Designing an antibody Fv against a Desulfovibrionaceae response regulatory domain

The site posed a mixed chemical problem: greasy helical side chains lay among charged ones, beside loops with exposed backbone. A binder had to cover the nonpolar surface while satisfying the polar groups around it. The target was a response regulatory domain-containing protein from Desulfovibrionaceae, possibly a single domain of it. All structures and outcomes here came from a prediction model, and real binding may differ.

Target sequence: MDILIVTSRPEHWAPVLPVMEGRGASVRQAGSLEQGMELVRQQAPALAVLDLGLEPEELRKAVIDILMVNAMIHTAAVSPMTAAEFHDKMEGLGMLMSLPVDFSVQDVEKMMTALEGLAG

Starting Fv: VH: EVQLVQSGAEVKKPGESLKISCRGSGYSKKNALLGWVRQMPGKGLEWMGIIAPLDGYARYSPSFQGQVTISADKSINTAYLQWSSLKASDTAMYYCARIYILFGSRNIILLYWGQGTLVTVSS VL: DIQMTQSPSSLSASVGDRVTITCRASQSISYFLNWYQQKPGKTPKLLIYAANRLQSGVPSRFSGSGSGTDFTLTISSLQPEDFATYYCQQPLTAGSLSFGQGTKVEIK

This is the structural model for those sequences.
Amino acid sequence: MDILIVTSRPEHWAPVLPVMEGRGASVRQAGSLEQGMELVRQQAPALAVLDLGLEPEELRKAVIDILMVNAMIHTAAVSPMTAAEFHDKMEGLGMLMSLPVDFSVQDVEKMMTALEGLAG
Amino acid sequence: EVQLVQSGAEVKKPGESLKISCRGSGYSKKNALLGWVRQMPGKGLEWMGIIAPLDGYARYSPSFQGQVTISADKSINTAYLQWSSLKASDTAMYYCARIYILFGSRNIILLYWGQGTLVTVSS
Amino acid sequence: DIQMTQSPSSLSASVGDRVTITCRASQSISYFLNWYQQKPGKTPKLLIYAANRLQSGVPSRFSGSGSGTDFTLTISSLQPEDFATYYCQQPLTAGSLSFGQGTKVEIK
């Protein structure tokens, strides 16, 4: 399962990468939205996770751009919003979920479980 | 009930400008995606582009890039299709449609359509 | 761009006939294919989504099948109200959705 992580803070992801890989993920990383979109165009991931501190408007635009490349790509975002606020601001774009800024291994495991449930 | 109400039919001459509208109602969410579809007389359906009215963010099919402008006014839940200089070949029925992204199937569907706006451009 | 080719362009059939319309994508689109019906002078109406799922309110005589590049819309027993043009549509193309050119169904 190919997962793309677009992050300005790759050190925060280092502890969870083994957990994701242990569940069968092949993880690619990008340091910017531009680099992330290039990787999406080269090979569509099953999931793209956006961790760039984007404001809701910018986040919606990024998700729409991914959708326009390939509608099968799931999206998730790291967000300081509560789950309810995130749902309200991002509804209609088919996003999988949000992760808290200080996400835990358990948060990432929940994301992996949700993604695996949709792979059927 | 979800409704998309389009502006009325237009009769124009080549070179004139035009802006037609599509207003949504019947739902509490304003972050829906809208699309525009052209149907020339006797012809099939042609995708023109998409807009996120909340953000004003528009994307165009390659055939229509630079040919039209898609815009929105989020305060009145209205999307627009605009020409700066109409051509006779712009004569067509123009539909707006609400785009749904189905979570489980991840399919994009055009579920609700406006009634269409007939644009006639003739000398 | 993904090209969508429908076959036939038009057909005539009698009430009660089984009608089959095909749609071919120039590259694999998995099961992401929709079918729309447009009656003369009317707006398009979604019939089938995700290749084979019937939209609410659509009669059960309509069905869809296929995946990958080859898809079929079937009307098991054609009715007079089925006189329409039918369009397949794919949503996976980068920057663009695309429709097939349409299949006009005429009742004899």

Numbering is sequential along each chain. Binder residues carry HC (heavy chain) or LC (light chain), and unprefixed residues belong to the target.

The first swap was HC I101->L in CDR-H3, where isoleucine lay against L67 and L93. Predicted binding was greatly improved, and this became the running best. Leucine kept both contacts and reached G94, while its backbone hydrogen-bonded to that of G92, L93 and G94. Moving the branch away from the backbone probably let the two loops pair closely.

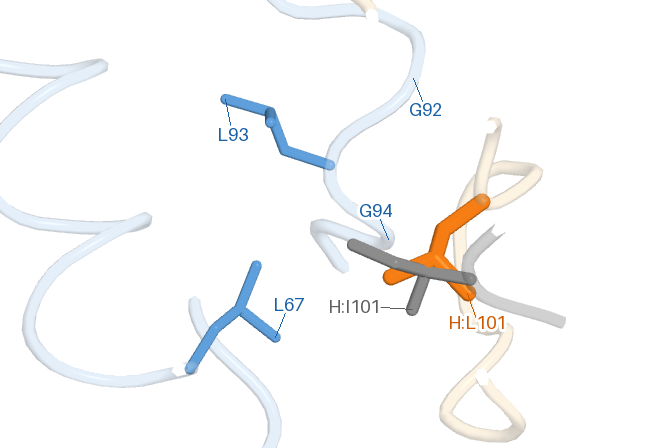
HC I101->L beside L67, G92, L93 and G94, with the old side chain gray, the new one orange and target residues blue. In every panel, a dashed line is a polar contact in that particular model; the text goes by what most predictions agree on, which may be fewer bonds.

HC R106->Y replaced a CDR-H3 arginine resting on M72 and H74. The variant ranked far lower. Tyrosine only grazed M72, and HC Y100 lost its hold on E91 and G92. A rigid ring may have fitted poorly where a flexible chain had lain.

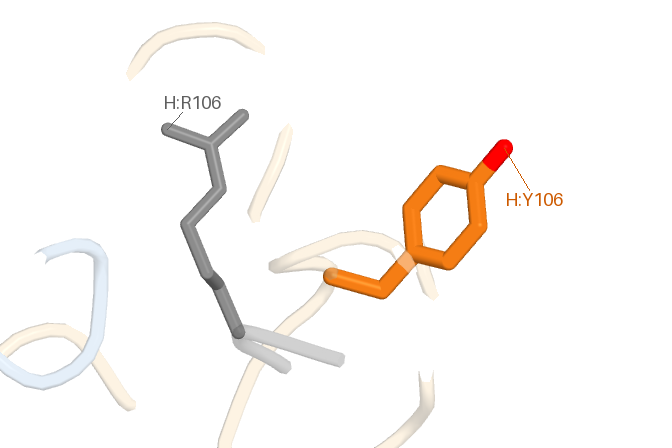
HC R106->Y, with the old binder overlaid on the new pose.

HC G104->H added a side chain to a CDR-H3 glycine that made backbone hydrogen bonds with G94 and M95. This was predicted to be damaging. Those bonds disappeared, and histidine merely brushed L118. The pairing likely depended on glycine's small size or backbone freedom.

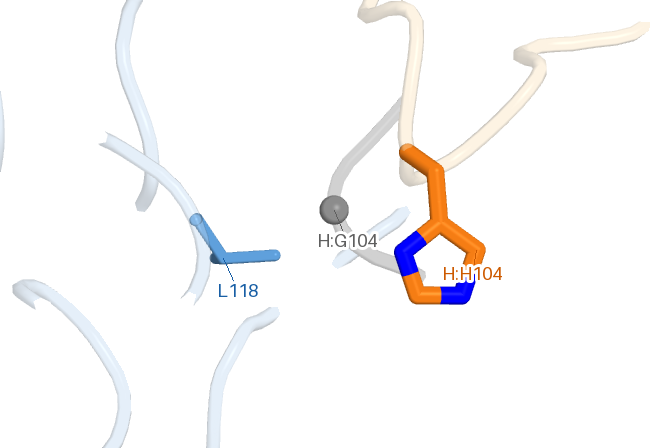
HC G104->H near L118, with the old binder overlaid on the new pose.

In CDR-H2, HC R59->G removed an arginine that formed a salt bridge with D65 and leaned on M68. Predicted binding was unchanged, and the running best stayed. Glycine kept only faint contact with M68. The salt bridge seemed dispensable, perhaps because water competed well for both charges.

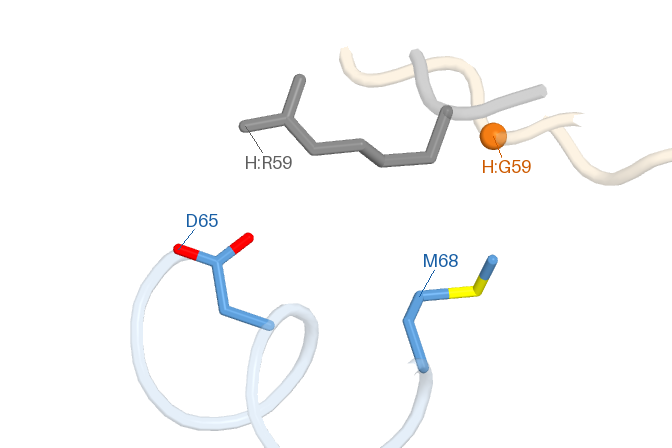
HC R59->G beside D65 and M68.

HC L101->A shortened the leucine that touched L67, L93 and G94. The result was a large predicted loss. Alanine preserved the backbone hydrogen bonds but not the side-chain packing, suggesting that this space also needed filling.

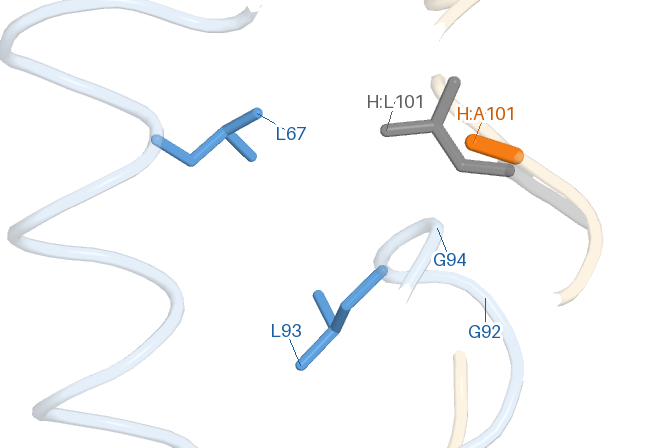
HC L101->A beside L67, G92, L93 and G94.

HC Y100->F took the hydroxyl from a CDR-H3 tyrosine that hydrogen-bonded to E91 and covered E91 and G92. The swap was predicted to be tolerated but was not kept. Phenylalanine covered the same residues without the hydrogen bond, so the hydroxyl apparently added little.

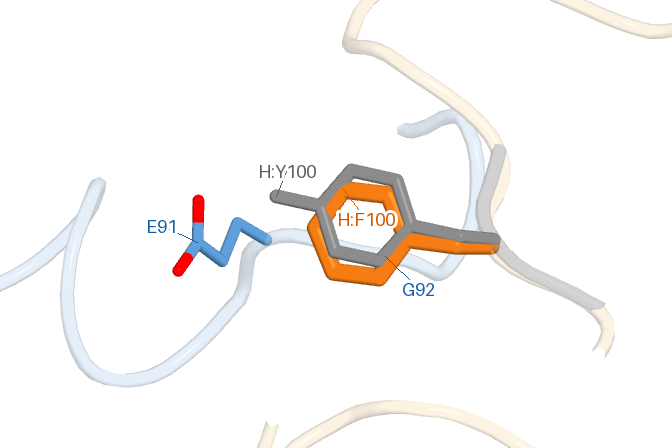
HC Y100->F beside E91 and G92.

HC Y100->K/G104->H/R106->W changed the ring over E91 and G92, the glycine paired with G94 and M95, and the arginine on M72 and H74. Predicted binding was reduced. Lysine found no stable partner. Histidine and tryptophan both hydrogen-bonded to H74 and touched L118, but HC L101 lost its backbone pairing. The new contacts probably could not repay that, though no single swap could be blamed.

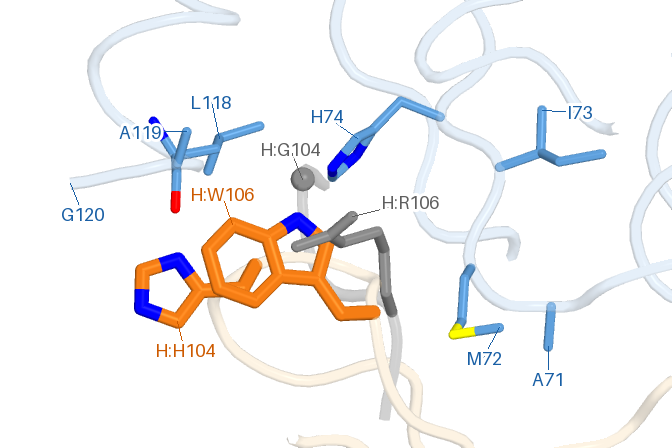
HC R106->W and HC G104->H near M72, H74 and L118.

Next came HC A32->Y/L102->H/R106->L. The CDR-H1 alanine had no lasting target contact, the leucine skimmed G94, and the arginine lay on M72 and H74. This variant ranked higher and became the running best. Tyrosine stayed off the target, histidine still skimmed G94, and the new leucine retained M72 and H74. That patch apparently did not need a positive charge, but the gain could be assigned only to the three swaps together.

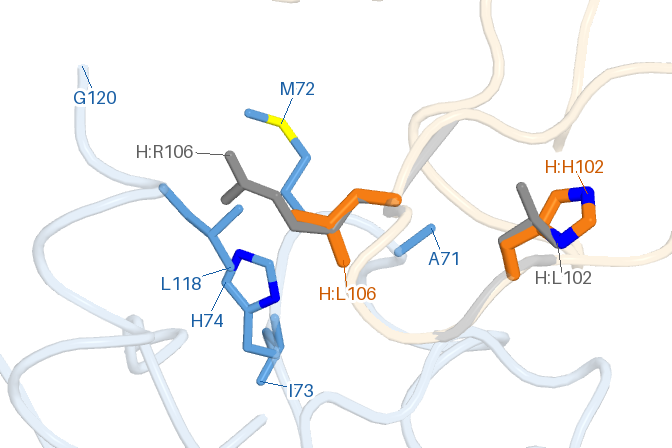
HC R106->L and HC L102->H near A71, M72, H74 and L118.

LC L92->M altered a CDR-L3 leucine that touched M72 and made a backbone hydrogen bond with A71. The ranking held level, leaving the running best in place. Methionine reproduced both interactions, as might be expected from a similarly sized nonpolar side chain.

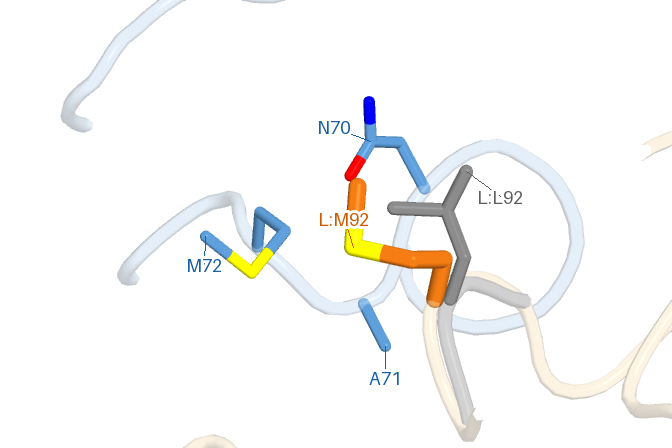
LC L92->M beside N70, A71 and M72.

In CDR-H1, HC K29->S replaced a lysine that lay along E91 and formed a salt bridge with it. There was no predicted gain or loss, and the lysine was retained. Serine hydrogen-bonded to E91 instead, while HC N31 lost its bond to that residue's backbone. A neutral polar partner seemed sufficient here.

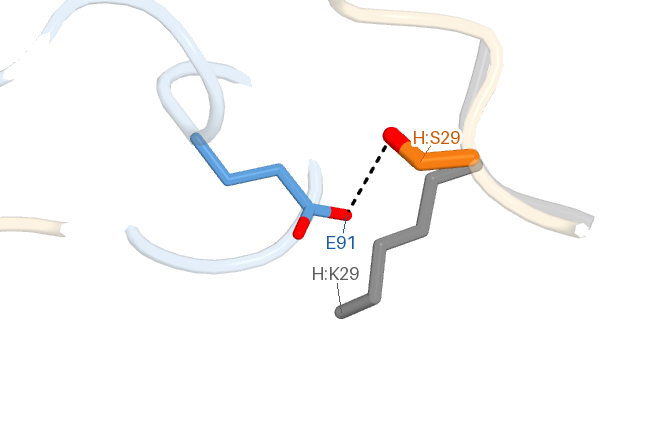
HC K29->S beside E91.

HC L101->Q put an amide in place of the leucine that contacted L67 and L93 and paired with the G92 to G94 backbone. It was predicted to be tolerated, without displacing the running best. Glutamine kept the pairing and lay against L93 and G94, while LC L92 shifted onto L67 and M68. Taken with isoleucine and alanine, this suggested that length and the lack of a beta branch mattered more than greasiness.

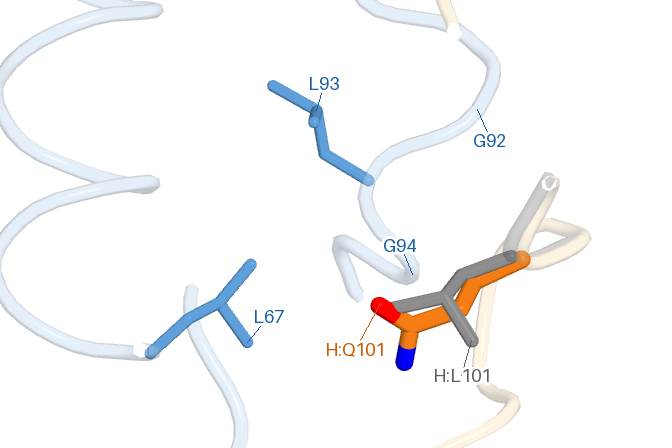
HC L101->Q beside L67, G92, L93 and G94.

The next variant combined HC I50->Y/I99->L with LC L92->K. HC I50 had rested on M68, HC I99 had grazed G92, and LC L92 had touched M72 and bonded to the A71 backbone. It ranked far lower. The model could not place the binder reliably, so the contacts offered no explanation. Crowding at M68 or a charge beside M72 was plausible, but neither was tested alone.

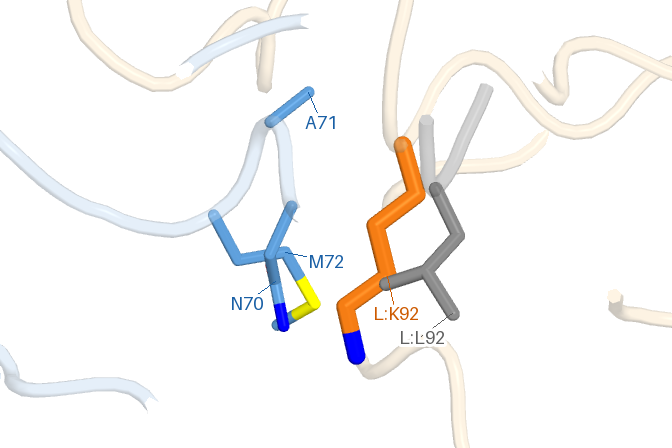
LC L92->K near N70, A71 and M72, with the variant overlaid on the earlier pose.

HC G104->N returned to the glycine bonded to the backbone of G94 and M95. Predicted binding was sharply reduced. Like histidine, asparagine gave up those bonds for a glancing contact with L118, and HC F103 also left F86. This strengthened the inference that the loop needed glycine here.

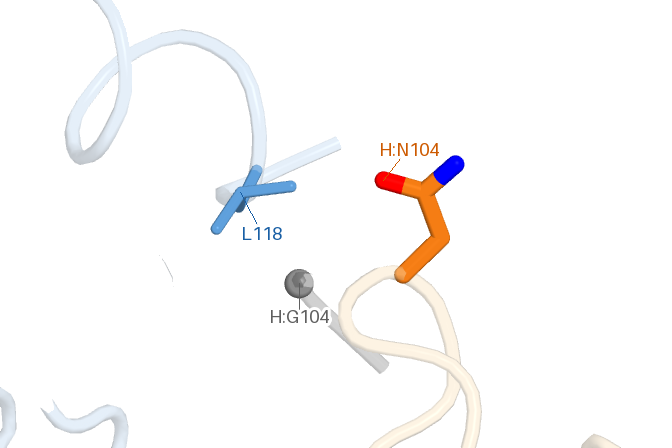
HC G104->N near L118, with the old binder overlaid on the new pose.

HC S105->N changed the neighboring serine, which was only lightly in touch with G94. The swap was predicted to be advantageous and joined the running best. Asparagine itself made no closer contact, but HC L106 gained A71 and G94, and LC P91 took over M72 from LC L92. The benefit was probably indirect, through the shape of the loop.

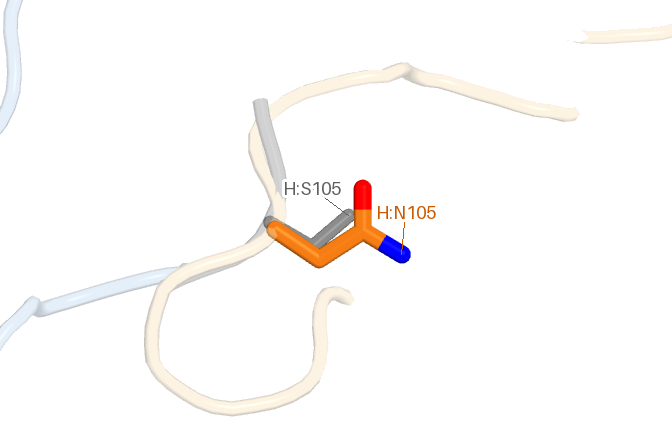
Close-up of HC S105->N.

HC N31->D/A58->T was tried with LC S30->R. The asparagine had lain against E91 and hydrogen-bonded to its backbone, whereas the other two had no regular target contact. A large predicted loss followed. Aspartate lost E91, threonine stayed clear of the target, and arginine reached M72. Replacing a hydrogen-bond donor with a negative charge near a glutamate was a likely cause, though it was not isolated.

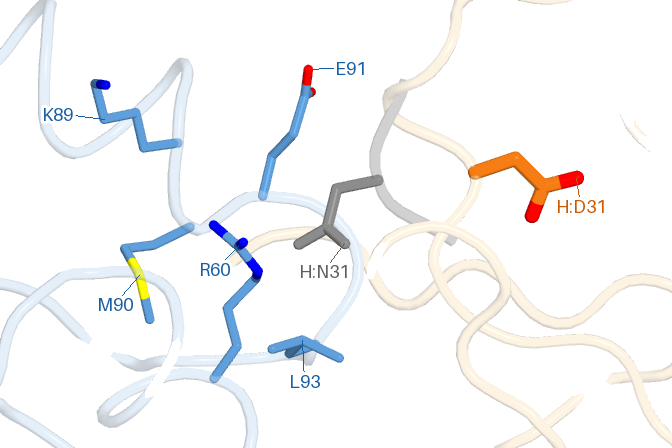
HC N31->D near R60, K89, M90, E91 and L93.

HC I108->L was combined with LC L92->M/T93->G. The isoleucine had brushed A71, the leucine had covered L67 and M68 while bonding to the A71 backbone, and the threonine had rested on N70. The variant ranked lower. HC L108 met A71, LC M92 kept the backbone bond but moved to M72, and LC G93 made only slight contacts. LC A94 also lost its backbone bond to V69. Since methionine had been tolerated in an earlier design, a loosened CDR-L3 from the glycine was one possible reason.

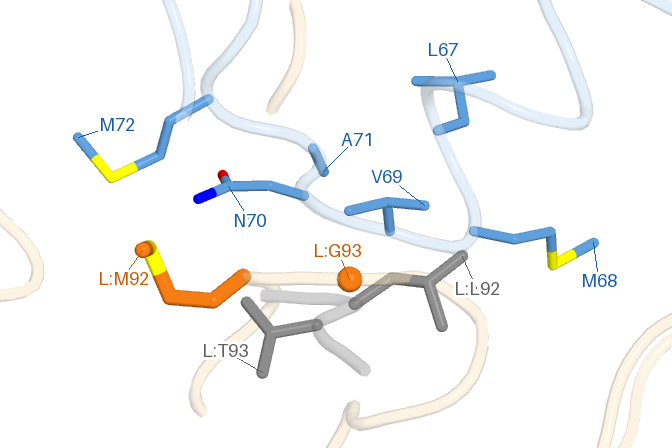
LC L92->M/T93->G beside L67, M68, V69, N70, A71 and M72.

The best design overall carried HC A32->Y/I101->L/L102->H/S105->N/R106->L and the original light chain. It ranked far above the start, with a confidently modelled interface.

Final Fv: VH: EVQLVQSGAEVKKPGESLKISCRGSGYSKKNYLLGWVRQMPGKGLEWMGIIAPLDGYARYSPSFQGQVTISADKSINTAYLQWSSLKASDTAMYYCARIYLHFGNLNIILLYWGQGTLVTVSS VL: DIQMTQSPSSLSASVGDRVTITCRASQSISYFLNWYQQKPGKTPKLLIYAANRLQSGVPSRFSGSGSGTDFTLTISSLQPEDFATYYCQQPLTAGSLSFGQGTKVEIK

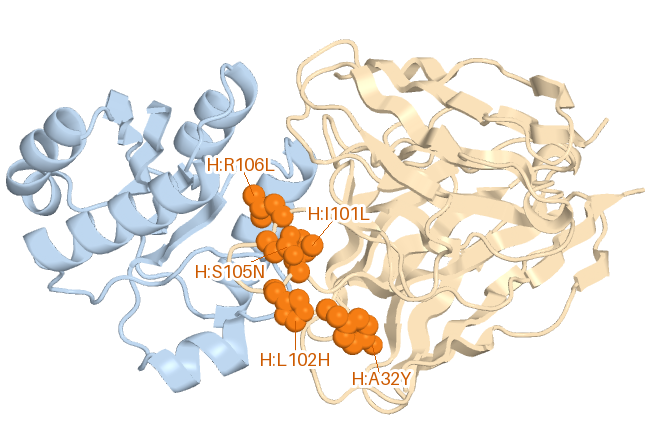
The final complex, with the target pale blue, the binder pale orange and side chains differing from the start as orange spheres.

For this target, the predictions favored a CDR-H3 paired backbone to backbone with G92 through M95. That called for glycine at HC 104 and a side chain at HC 101 that was long enough to pack and had no beta branch, either leucine or glutamine. Asparagine was preferred to serine at HC 105, leucine suited the M72 and H74 patch at HC 106, and either tyrosine or phenylalanine served at HC 100. Leucine or methionine worked at LC 92, in a loop that hydrogen-bonded to the target backbone between M68 and A71.

HC F103 against F86 and H87, HC Y57 against K61, I64 and D65, and HC L33 against I64 and L93 also carried the modelled interface, though none was varied. The salt bridges from HC K29 and HC R59 were each dispensable. The predictions argued against alanine at HC 101, added side chains at HC 104 and tyrosine at HC 106. Less certainly, because they came only in combinations, they disfavored an acid at HC 31, a ring at HC 50, lysine at LC 92 and glycine at LC 93.